The target is the ribosomal protein S18 acetylase RimI-like enzyme from Actinomycetes.

Target sequence: MIVVSGPEILVNFTDDPTDADQLAEVAAATFPLACPPDLSADDVAHFIAATLSGQHFRRYLSEPDHHVLKATDSASGAIVGYALLIDSEPDDTEVLAAIPERPLTMVSKLYVLPGFHGGAVSAALMSAALAHAAEQGSARIWLGVNEQNRRAQRFYEKMGFTIVGRKSFVVGGKRCSDYVLARTPPPTSDLH

Starting binder sequence: GLVLEIEVEFEDAEGDIVKFKIYLFKTETEDEKTIIIIIEYDNLVVIYRVVVDKDGNVTVDIIFVSDNYNWRLFDRADDLLMRYFFPGRHDDDD

Co-folded model of the target and the binder:
């Protein structure tokens, strides 16, 4: 009799440039085809593929203040999610105002392939990000999330983040708004 | 032809407005689609060529990069575009 177990997901930092192309493929695949009103999904997917090309991921993998977490399905060996962490000052006035503590870790990206339900991969990636921030001695870990993305907001709330501010930006003449979410990293003693 | 012309603006930590211009051009033949993406800020430019063959395989090349290219600033503009087009779908399941 075979006991069926769920997929075992391993989360590790990577600085291996040979991961760059697969990470770029995962990044492109994690953006669903819910198109903005005036662009085709195909055009947007190609734009994202170009901007998240292997060349960009090679830069993330080599930059001292950028850290890439990969989530790997141990059964297939495939990368099924990733996160990008940045240990640097915000370059945004509204974020600076919302988070006065220093130093900071930003979760710049956190993405999981659609087939990995239940939030377990996302939670594993975020737990590793929180551990990183704690190990770096960061006072806060923070991220932005679109105000309309209630699903992501709920996930971050479950991970202990709270809204500390807002930031806005303009795309195509339209004002867009993100919440700024932050939390204190866990004590290092709790990372085991 | 031109498929996308869009601007991204944000205020940096010094209170200055940073503005990017992004152009997407598309041409097609029976065998493949070619997309040229031009991203510019000030006098700095990056140009990508994306080729999609009839089987759906995608090839991406950077065909031009300005001297003094500031990849970190261009990456910031990309993050904002992605939040606009895809507001953070990475969470979950259902």
């Amino acid at each position: 009799m075979i006991v069926v177990s769920g997929p075992e997901i391993l989360v590790n930092f990577t600085d291996d440039p040979t991961d760059a192309d697969q990470l770029a493929e995962v990044a492109a695949a994690t953006f669903p085809l819910a198109c903005p009103p005036d662009l085709s999904a195909d055009d947007v997917a190609h734009f994202i593929a170009a901007t998240l090309s292997g060349q960009h991921f090679r830069r993330y993998l080599s930059e001292p203040d950028h850290h890439v977490l990969k989530a790997t399905d141990s059964a297939s060996g495939a990368i099924v999610g990733y996160a990008l962490l940045i240990d640097s000052e915000p370059d945004d006035t509204e974020v600076l105002a919302a988070i006065p503590e220093r130093p900071l870790t930003m979760v710049s990206k956190l993405y999981v392939l659609p087939g990995f339900h239940g939030g377990a991969v996302s939670a594993a990636l975020m737990s590793a990000a929180l551990a990183h921030a704690a190990e770096q001695g960061s006072a806060r870990i923070w991220l932005g999330v679109n105000e309309q993305n209630r699903r992501a907001q709920r996930f971050y709330e479950k991970m202990g983040f709270t809204i500390v501010g807002r930031k806005s930006f303009v795309v195509g003449g339209k004002r867009c708004s993100d919440y700024v979410l932050a939390r204190t990293p866990p004590p290092t003693s709790d990372l085991h | 032809g031109l498929v996308l012309e869009i601007e991204v603006e944000f205020e940096d930590a010094e209170g200055d407005i940073v503005k990017f211009k992004i152009y997407l051009f598309k041409t097609e033949t029976e065998d493949e689609k070619t997309i040229i993406i031009i991203i510019e800020y000030d006098n700095l430019v990056v140009i990508y060529r994306v080729v999609v063959d009839k089987d759906g395989n995608v090839t991406v090349d950077i065909i031009f990069v300005s001297d003094n290219y500031n990849w970190r600033l261009f990456d910031r503009a990309d993050d904002l575009l992605m939040r606009y087009f895809f507001p953070g779908r990475h969470d979950d399941d259902d």

All structures and outcomes here are computed predictions, and none has been tested by experiment.

In the starting binder, our initial reference, helix residue R76 forms a salt bridge with target D92 but lies near the like-charged target K167, while L81 rests against target F47. What do R76K and L81K do together?

Prediction: The calculation strongly disfavors this variant and finds no reliable binding arrangement. R76K keeps its charge, so placing a charged lysine against F47 is the likelier problem, although the mutations are not separated.

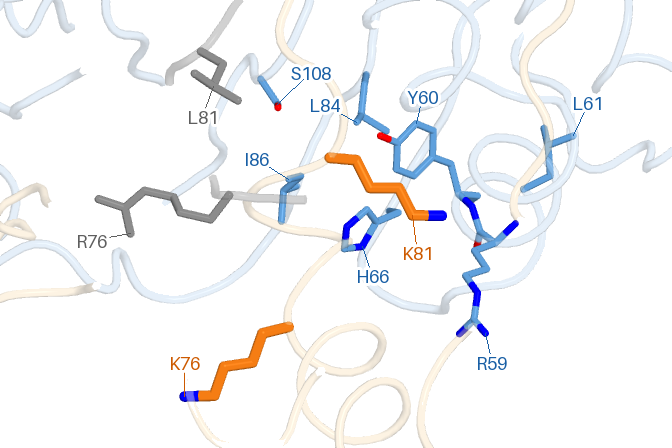
L81K and R76K overlaid on the reference pose near target R59, Y60 and H66, with old side chains gray, new ones orange and target residues blue. Only one of the repeated predictions is pictured each time, with dashes for its possible hydrogen bonds; the discussion ignores those that don't recur across predictions.

Binder Y48 touches target A50 and hydrogen-bonds to target H56, and binder V52 touches target H46. How does a variant with Y48V and V52I compare?

Prediction: It is expected to bind about as well, and the reference stays. V48 still reaches A50 and I52 still reaches H46. The lost hydrogen bond appears dispensable, perhaps because binder W71 now contacts H56.

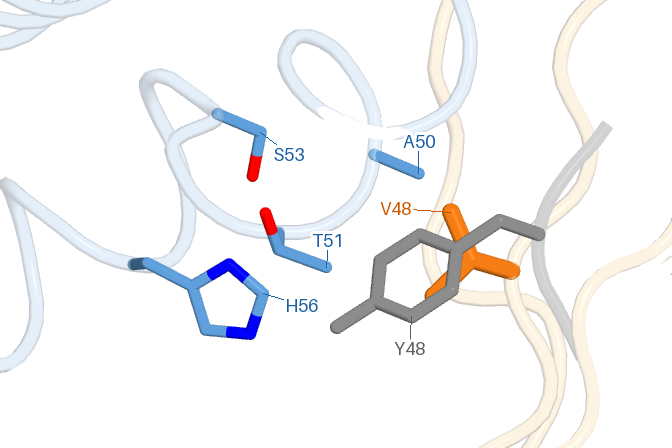
Y48V with target A50, T51, S53 and H56.

Y84, on the binder's helix, lies against target V171, K174 and C176. What follows from Y84H?

Prediction: The calculation sees little difference, so Y84 is retained. The smaller histidine keeps only the C176 contact, while neighboring binder F85 picks up V171, which may compensate.

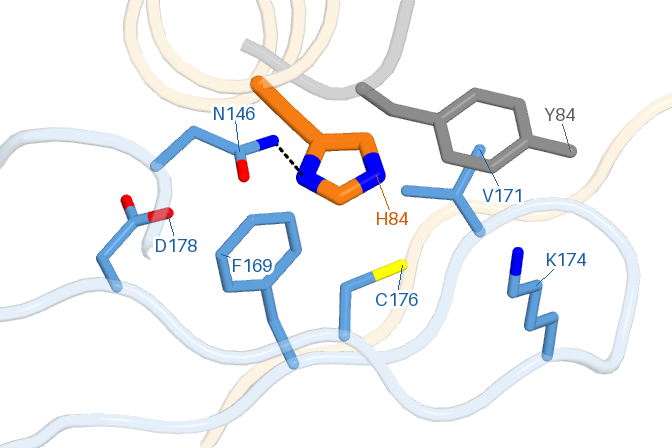
Y84H with target V171, K174 and C176.

On the binder's first strand, V3 grazes target L39 and D43, and E7 makes a backbone hydrogen bond with target G172. What is the effect of V3M with E7L?

Prediction: The pair is expected to hurt. M3 settles against L39 and L7 keeps the backbone bond, but binder I6 loses target V171 and G172, and the salt bridge to target K109 passes from binder D79 to D78. A less snug strand may be the cost, though neither mutation can be singled out.

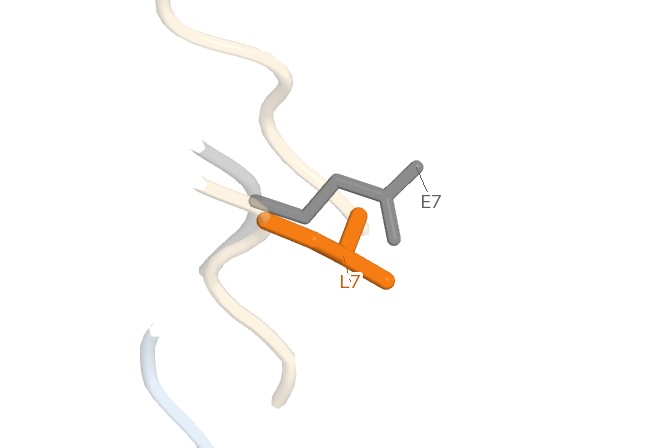
E7L, with no target residue close enough to be drawn.

Binder F10, on the same strand, makes only glancing contact with target F169. How does F10E fare?

Prediction: It is predicted to bind far worse, with no dependable placement on the target. So light a contact does not explain this. The phenylalanine may support the binder's own fold, where a charge would fit poorly.

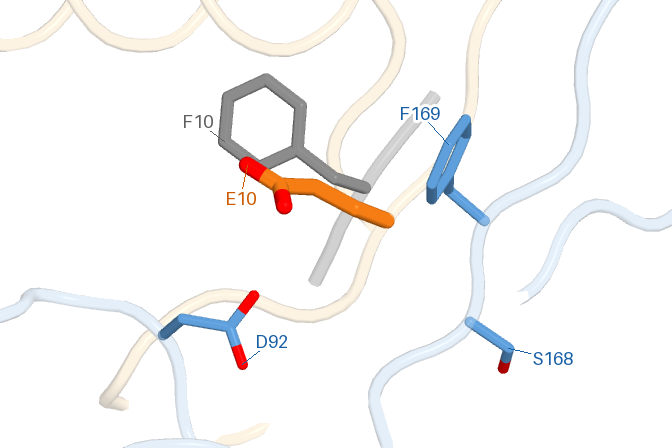
F10E with target D92, S168 and F169.

W71, on the binder's helix, spreads across target R59, Y60, E63 and H66. What happens with W71D?

Prediction: The mutation is expected to hurt badly, and the modelled complex becomes uncertain. Aspartate could in principle pair with R59, but it probably cannot replace the broad indole surface, and it brings negative charge toward E63.

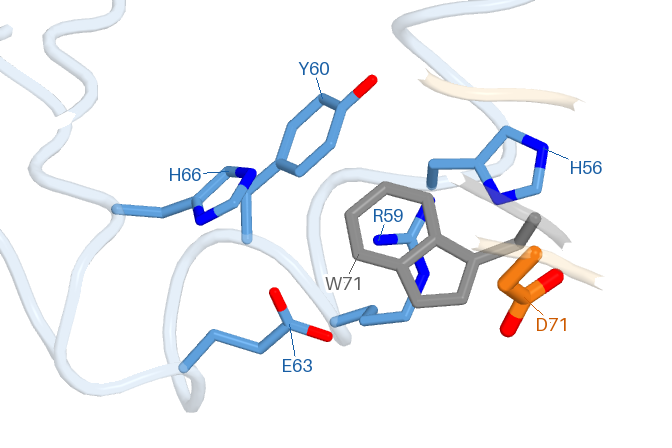
W71D with target H56, R59, Y60, E63 and H66.

In the binder's tail, H90 sits among target L110, Y111 and Y156, with hydrogen bonds to L110, S122 and Y156. Binder D92 forms a salt bridge with target R151. What comes of combining H90G and D92W?

Prediction: This variant is strongly favored by the calculation and becomes the reference. G90 only brushes target N149 and A152, while W92 takes over the histidine's pocket, contacting L110, Y111, H117, S122, F155 and Y156. A large ring may suit this aromatic pocket, or glycine may let the tail bend more comfortably; this pair alone cannot say which matters.

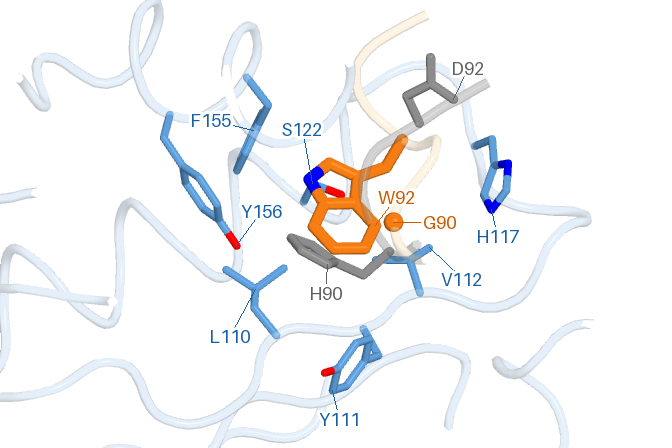
D92W and H90G with target L110, Y111, H117, S122, F155 and Y156.

Binder L80, in the helix, leans on target F169. What does L80N do?

Prediction: The variant is predicted to bind better and is carried forward as the reference. N80 still touches F169. Elsewhere, binder I22 gains target F47, F74 gains target T51, and W71 trades target Y60 and E63 for H56. A compact polar residue may let the helix seat differently, but the local contact does not explain the gain.

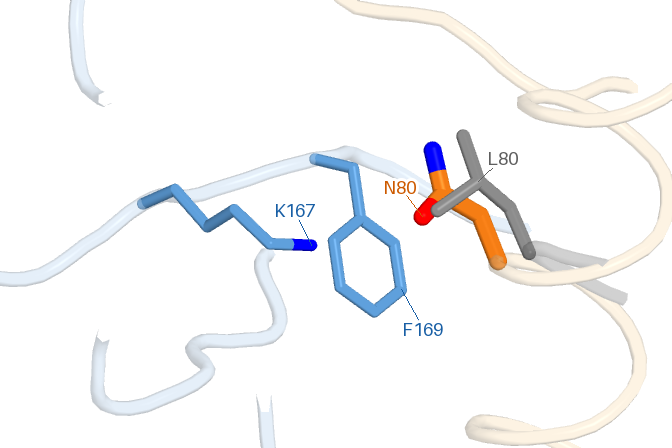
L80N with target K167 and F169.

Binder D93 makes salt bridges with target R154 and K158. How does the calculation judge D93F?

Prediction: It is heavily disfavored, and no trustworthy complex emerges. Phenylalanine cannot pair with these basic residues, so the tail probably loses an electrostatic anchor.

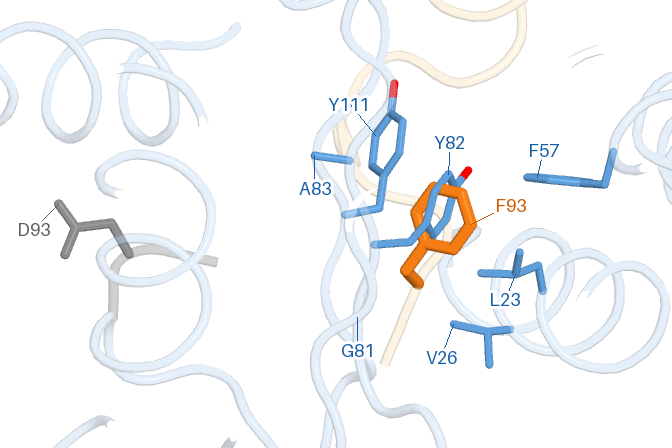
D93F overlaid on the reference pose, with target L23, V26, F57, Y82 and Y111.

The backbone of binder E9 hydrogen-bonds to target V170, and binder I35 rests on target H46. What results from E9P with I35F?

Prediction: Binding is predicted to be much worse. P9 touches V170 without the hydrogen bond, F35 finds no lasting partner, and binder I6 loses target V171. Proline has no amide hydrogen to offer for strand pairing, and phenylalanine may fit poorly beside H46; either could be responsible.

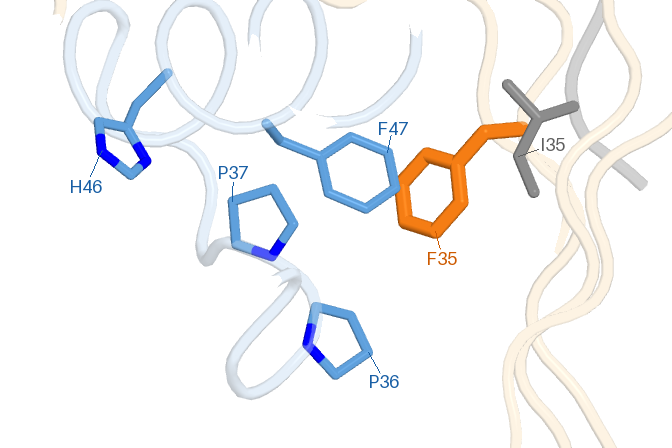
I35F with target P36, P37, H46 and F47.

Binder M82 nestles among target F31, F47 and I48. Binder W92 fills the pocket at target L110, Y111 and F155 and hydrogen-bonds to G118 and S122. What if M82R and W92D are made together?

Prediction: They are expected to hurt severely, leaving the binder without a well-defined position. Both put charge into largely nonpolar surroundings, and this variant cannot apportion the loss.

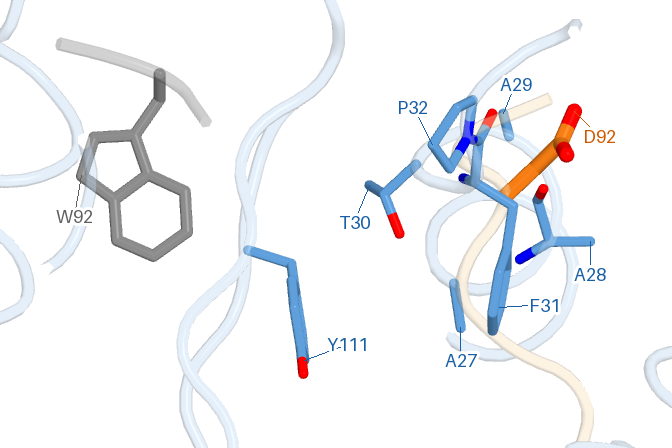
W92D overlaid on the reference pose, with target T30, F31, P32 and Y111.

Binder N80 contacts target F169. What is the effect of N80M?

Prediction: The calculation disfavors it by a wide margin. M80 also touches F169, but binder I22 loses target F47 and binder F74 loses target T51 and H56, undoing contacts that came with asparagine. Leucine and methionine both trail asparagine, which suggests that a short polar side chain seats the helix better than a nonpolar one.

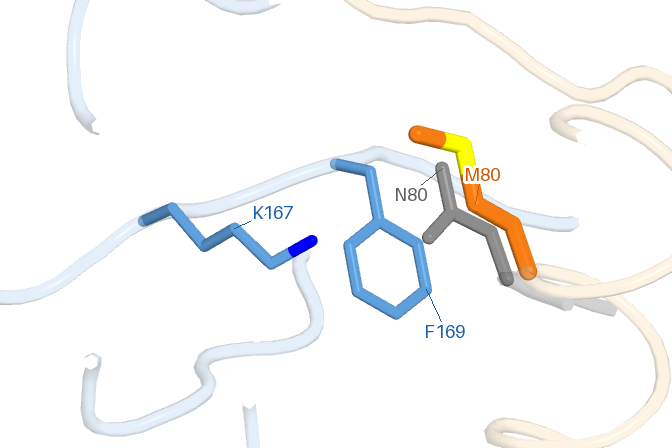
N80M with target K167 and F169.

From one of the binder's strands, I37 presses against target F47. How does I37V compare?

Prediction: It is predicted to bind far worse, and its placement is unreliable. Valine is only one carbon smaller, so close packing at F47, or within the binder beside it, seems to leave little slack.

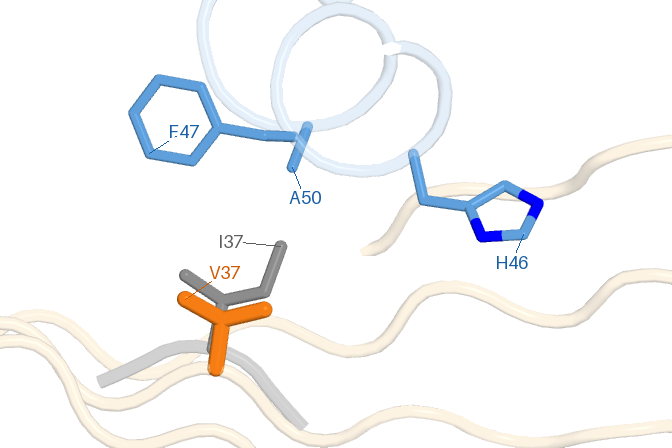
I37V overlaid on the reference pose, with target H46, F47 and A50.

Binder R83 forms a salt bridge with target D178, hydrogen-bonds to the backbone of G144 and lies against F169, though the positive K167 is nearby. What does R83Y do?

Prediction: The change is expected to hurt greatly, and the calculation settles on no convincing complex. Tyrosine removes the like-charge pairing, but that apparently counts for less than arginine's bonds to D178 and G144.

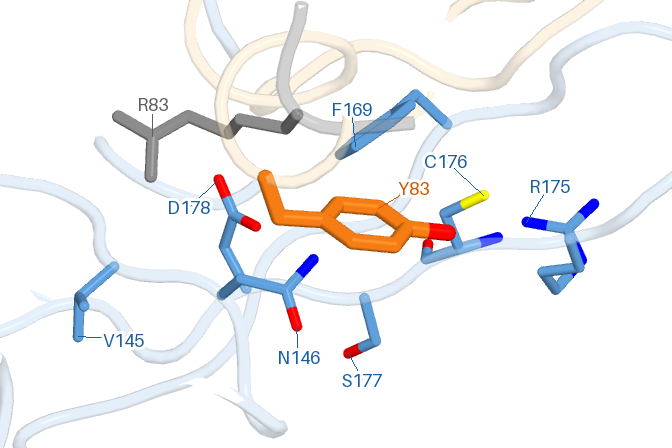
R83Y overlaid on the reference pose, with target N146, F169 and D178.

Binder D75 forms a salt bridge with target R59 and a hydrogen bond with Y60, while binder R83 holds target D178 and G144. How do D75E and R83Q fare together?

Prediction: The variant is strongly disfavored, with no credible docking. Glutamine, like tyrosine, cannot supply the salt bridge to D178, a plausible shared cause. The extra length of E75 could also contribute.

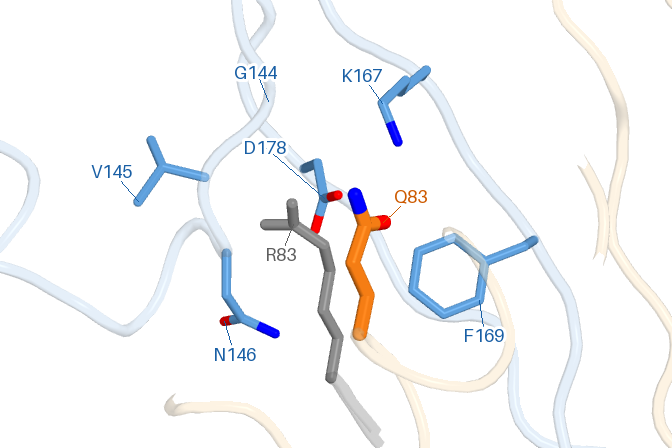
R83Q overlaid on the reference pose, with target G144, K167, F169 and D178.

Just past the binder's helix, F86 is surrounded by target F31, P32, P36 and V44. What follows from F86W?

Prediction: Much worse binding is predicted. The binder shifts on the target, W86 ends up skimming target L110, Y111 and Y156, and binder I22 loses target F47. The original pocket is probably too tight for the larger ring.

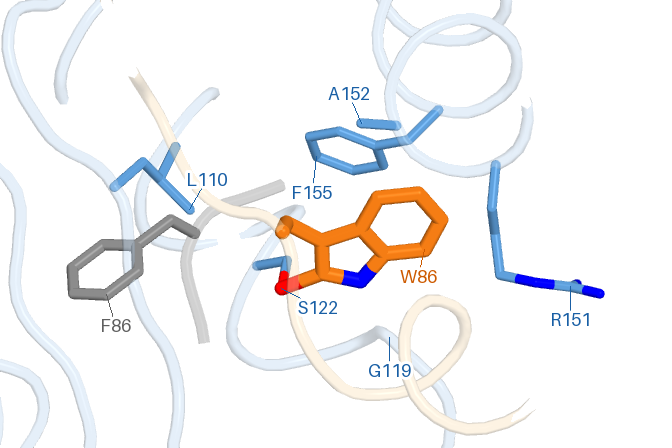
F86W with the old binder overlaid on the new pose, near target L110, S122, A152 and F155.

Binder W92 contacts target L110, Y111 and F155 and hydrogen-bonds to G118 and S122. What does W92D do by itself?

Prediction: Binding is expected to be roughly unchanged, and the reference keeps W92. D92 only skims target S122, A152 and F155, while binder F85 gains target V44 and F47. The tryptophan therefore seems dispensable in this background. That points to H90G as an important part of the earlier gain, and to M82R as the main liability when paired with W92D.

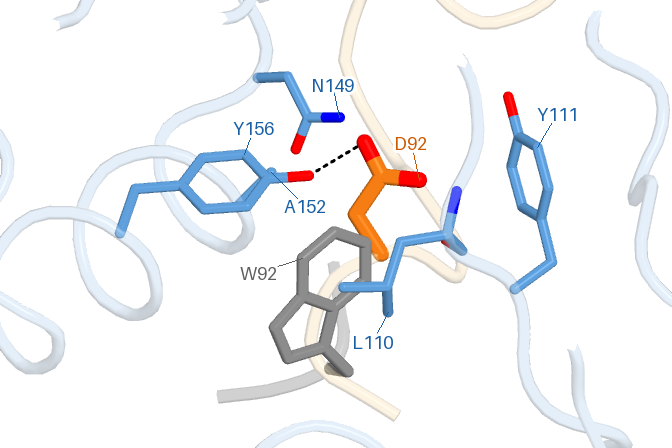
W92D with the old binder overlaid on the new pose, near target L110, Y111, A152 and Y156.

Binder I39 lightly contacts target F47 and T51, and binder L81 lies against F47. What is the outcome of I39V with L81P?

Prediction: The pair is expected to hurt considerably, and no secure binding geometry is found. Proline probably disrupts the helix, though trimming I39 may also matter. Both variants that replace L81 fare poorly, but each carries another mutation.

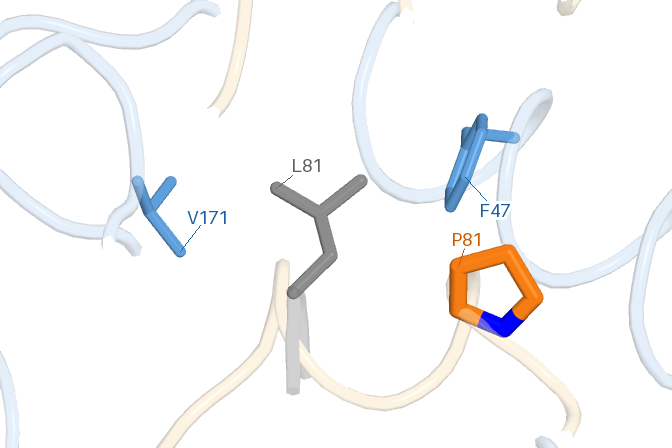
L81P overlaid on the reference pose, with target F47 and V171.

The best design overall carries L80N, H90G and D92W. It is predicted to bind far better than the start, with a confidently modelled interface.

Final binder sequence: GLVLEIEVEFEDAEGDIVKFKIYLFKTETEDEKTIIIIIEYDNLVVIYRVVVDKDGNVTVDIIFVSDNYNWRLFDRADDNLMRYFFPGRGDWDD

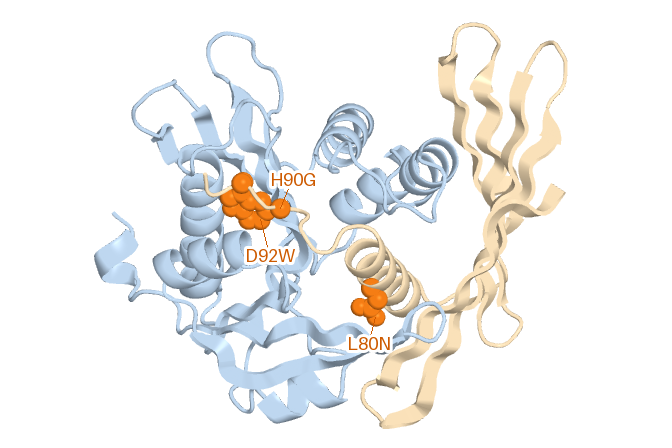
The whole final complex, with the target pale blue, the binder pale orange and the side chains that differ from the start as orange spheres.

The predictions favor a binder that covers the target's nonpolar surface around F31 and F47 with closely fitted side chains. Isoleucine at binder position 37 and phenylalanine at 86 are preferred to a smaller and a larger replacement, respectively. Paired mutations also suggest keeping L81 and M82 nonpolar. Binder W71 supplies a broad ring near target H56 and R59, and F10 seems needed despite its slight contact.

Around that core, the calculation favors complementary charges: binder R83 against target D178, and binder D93 against target R154 and K158. It prefers asparagine at position 80, beside target F169, and a first strand that keeps its backbone bonds to target V170 and G172. In the tail, glycine at 90 appears useful, while 92 accepts either tryptophan or aspartate. Positions 48, 52 and 84 tolerate the substitutions tried.

The predictions argue against putting charge on the nonpolar contacts, removing the salt bridges at 83 and 93, or placing methionine at 80. Proline in the pairing strand or the helix is probably best avoided too.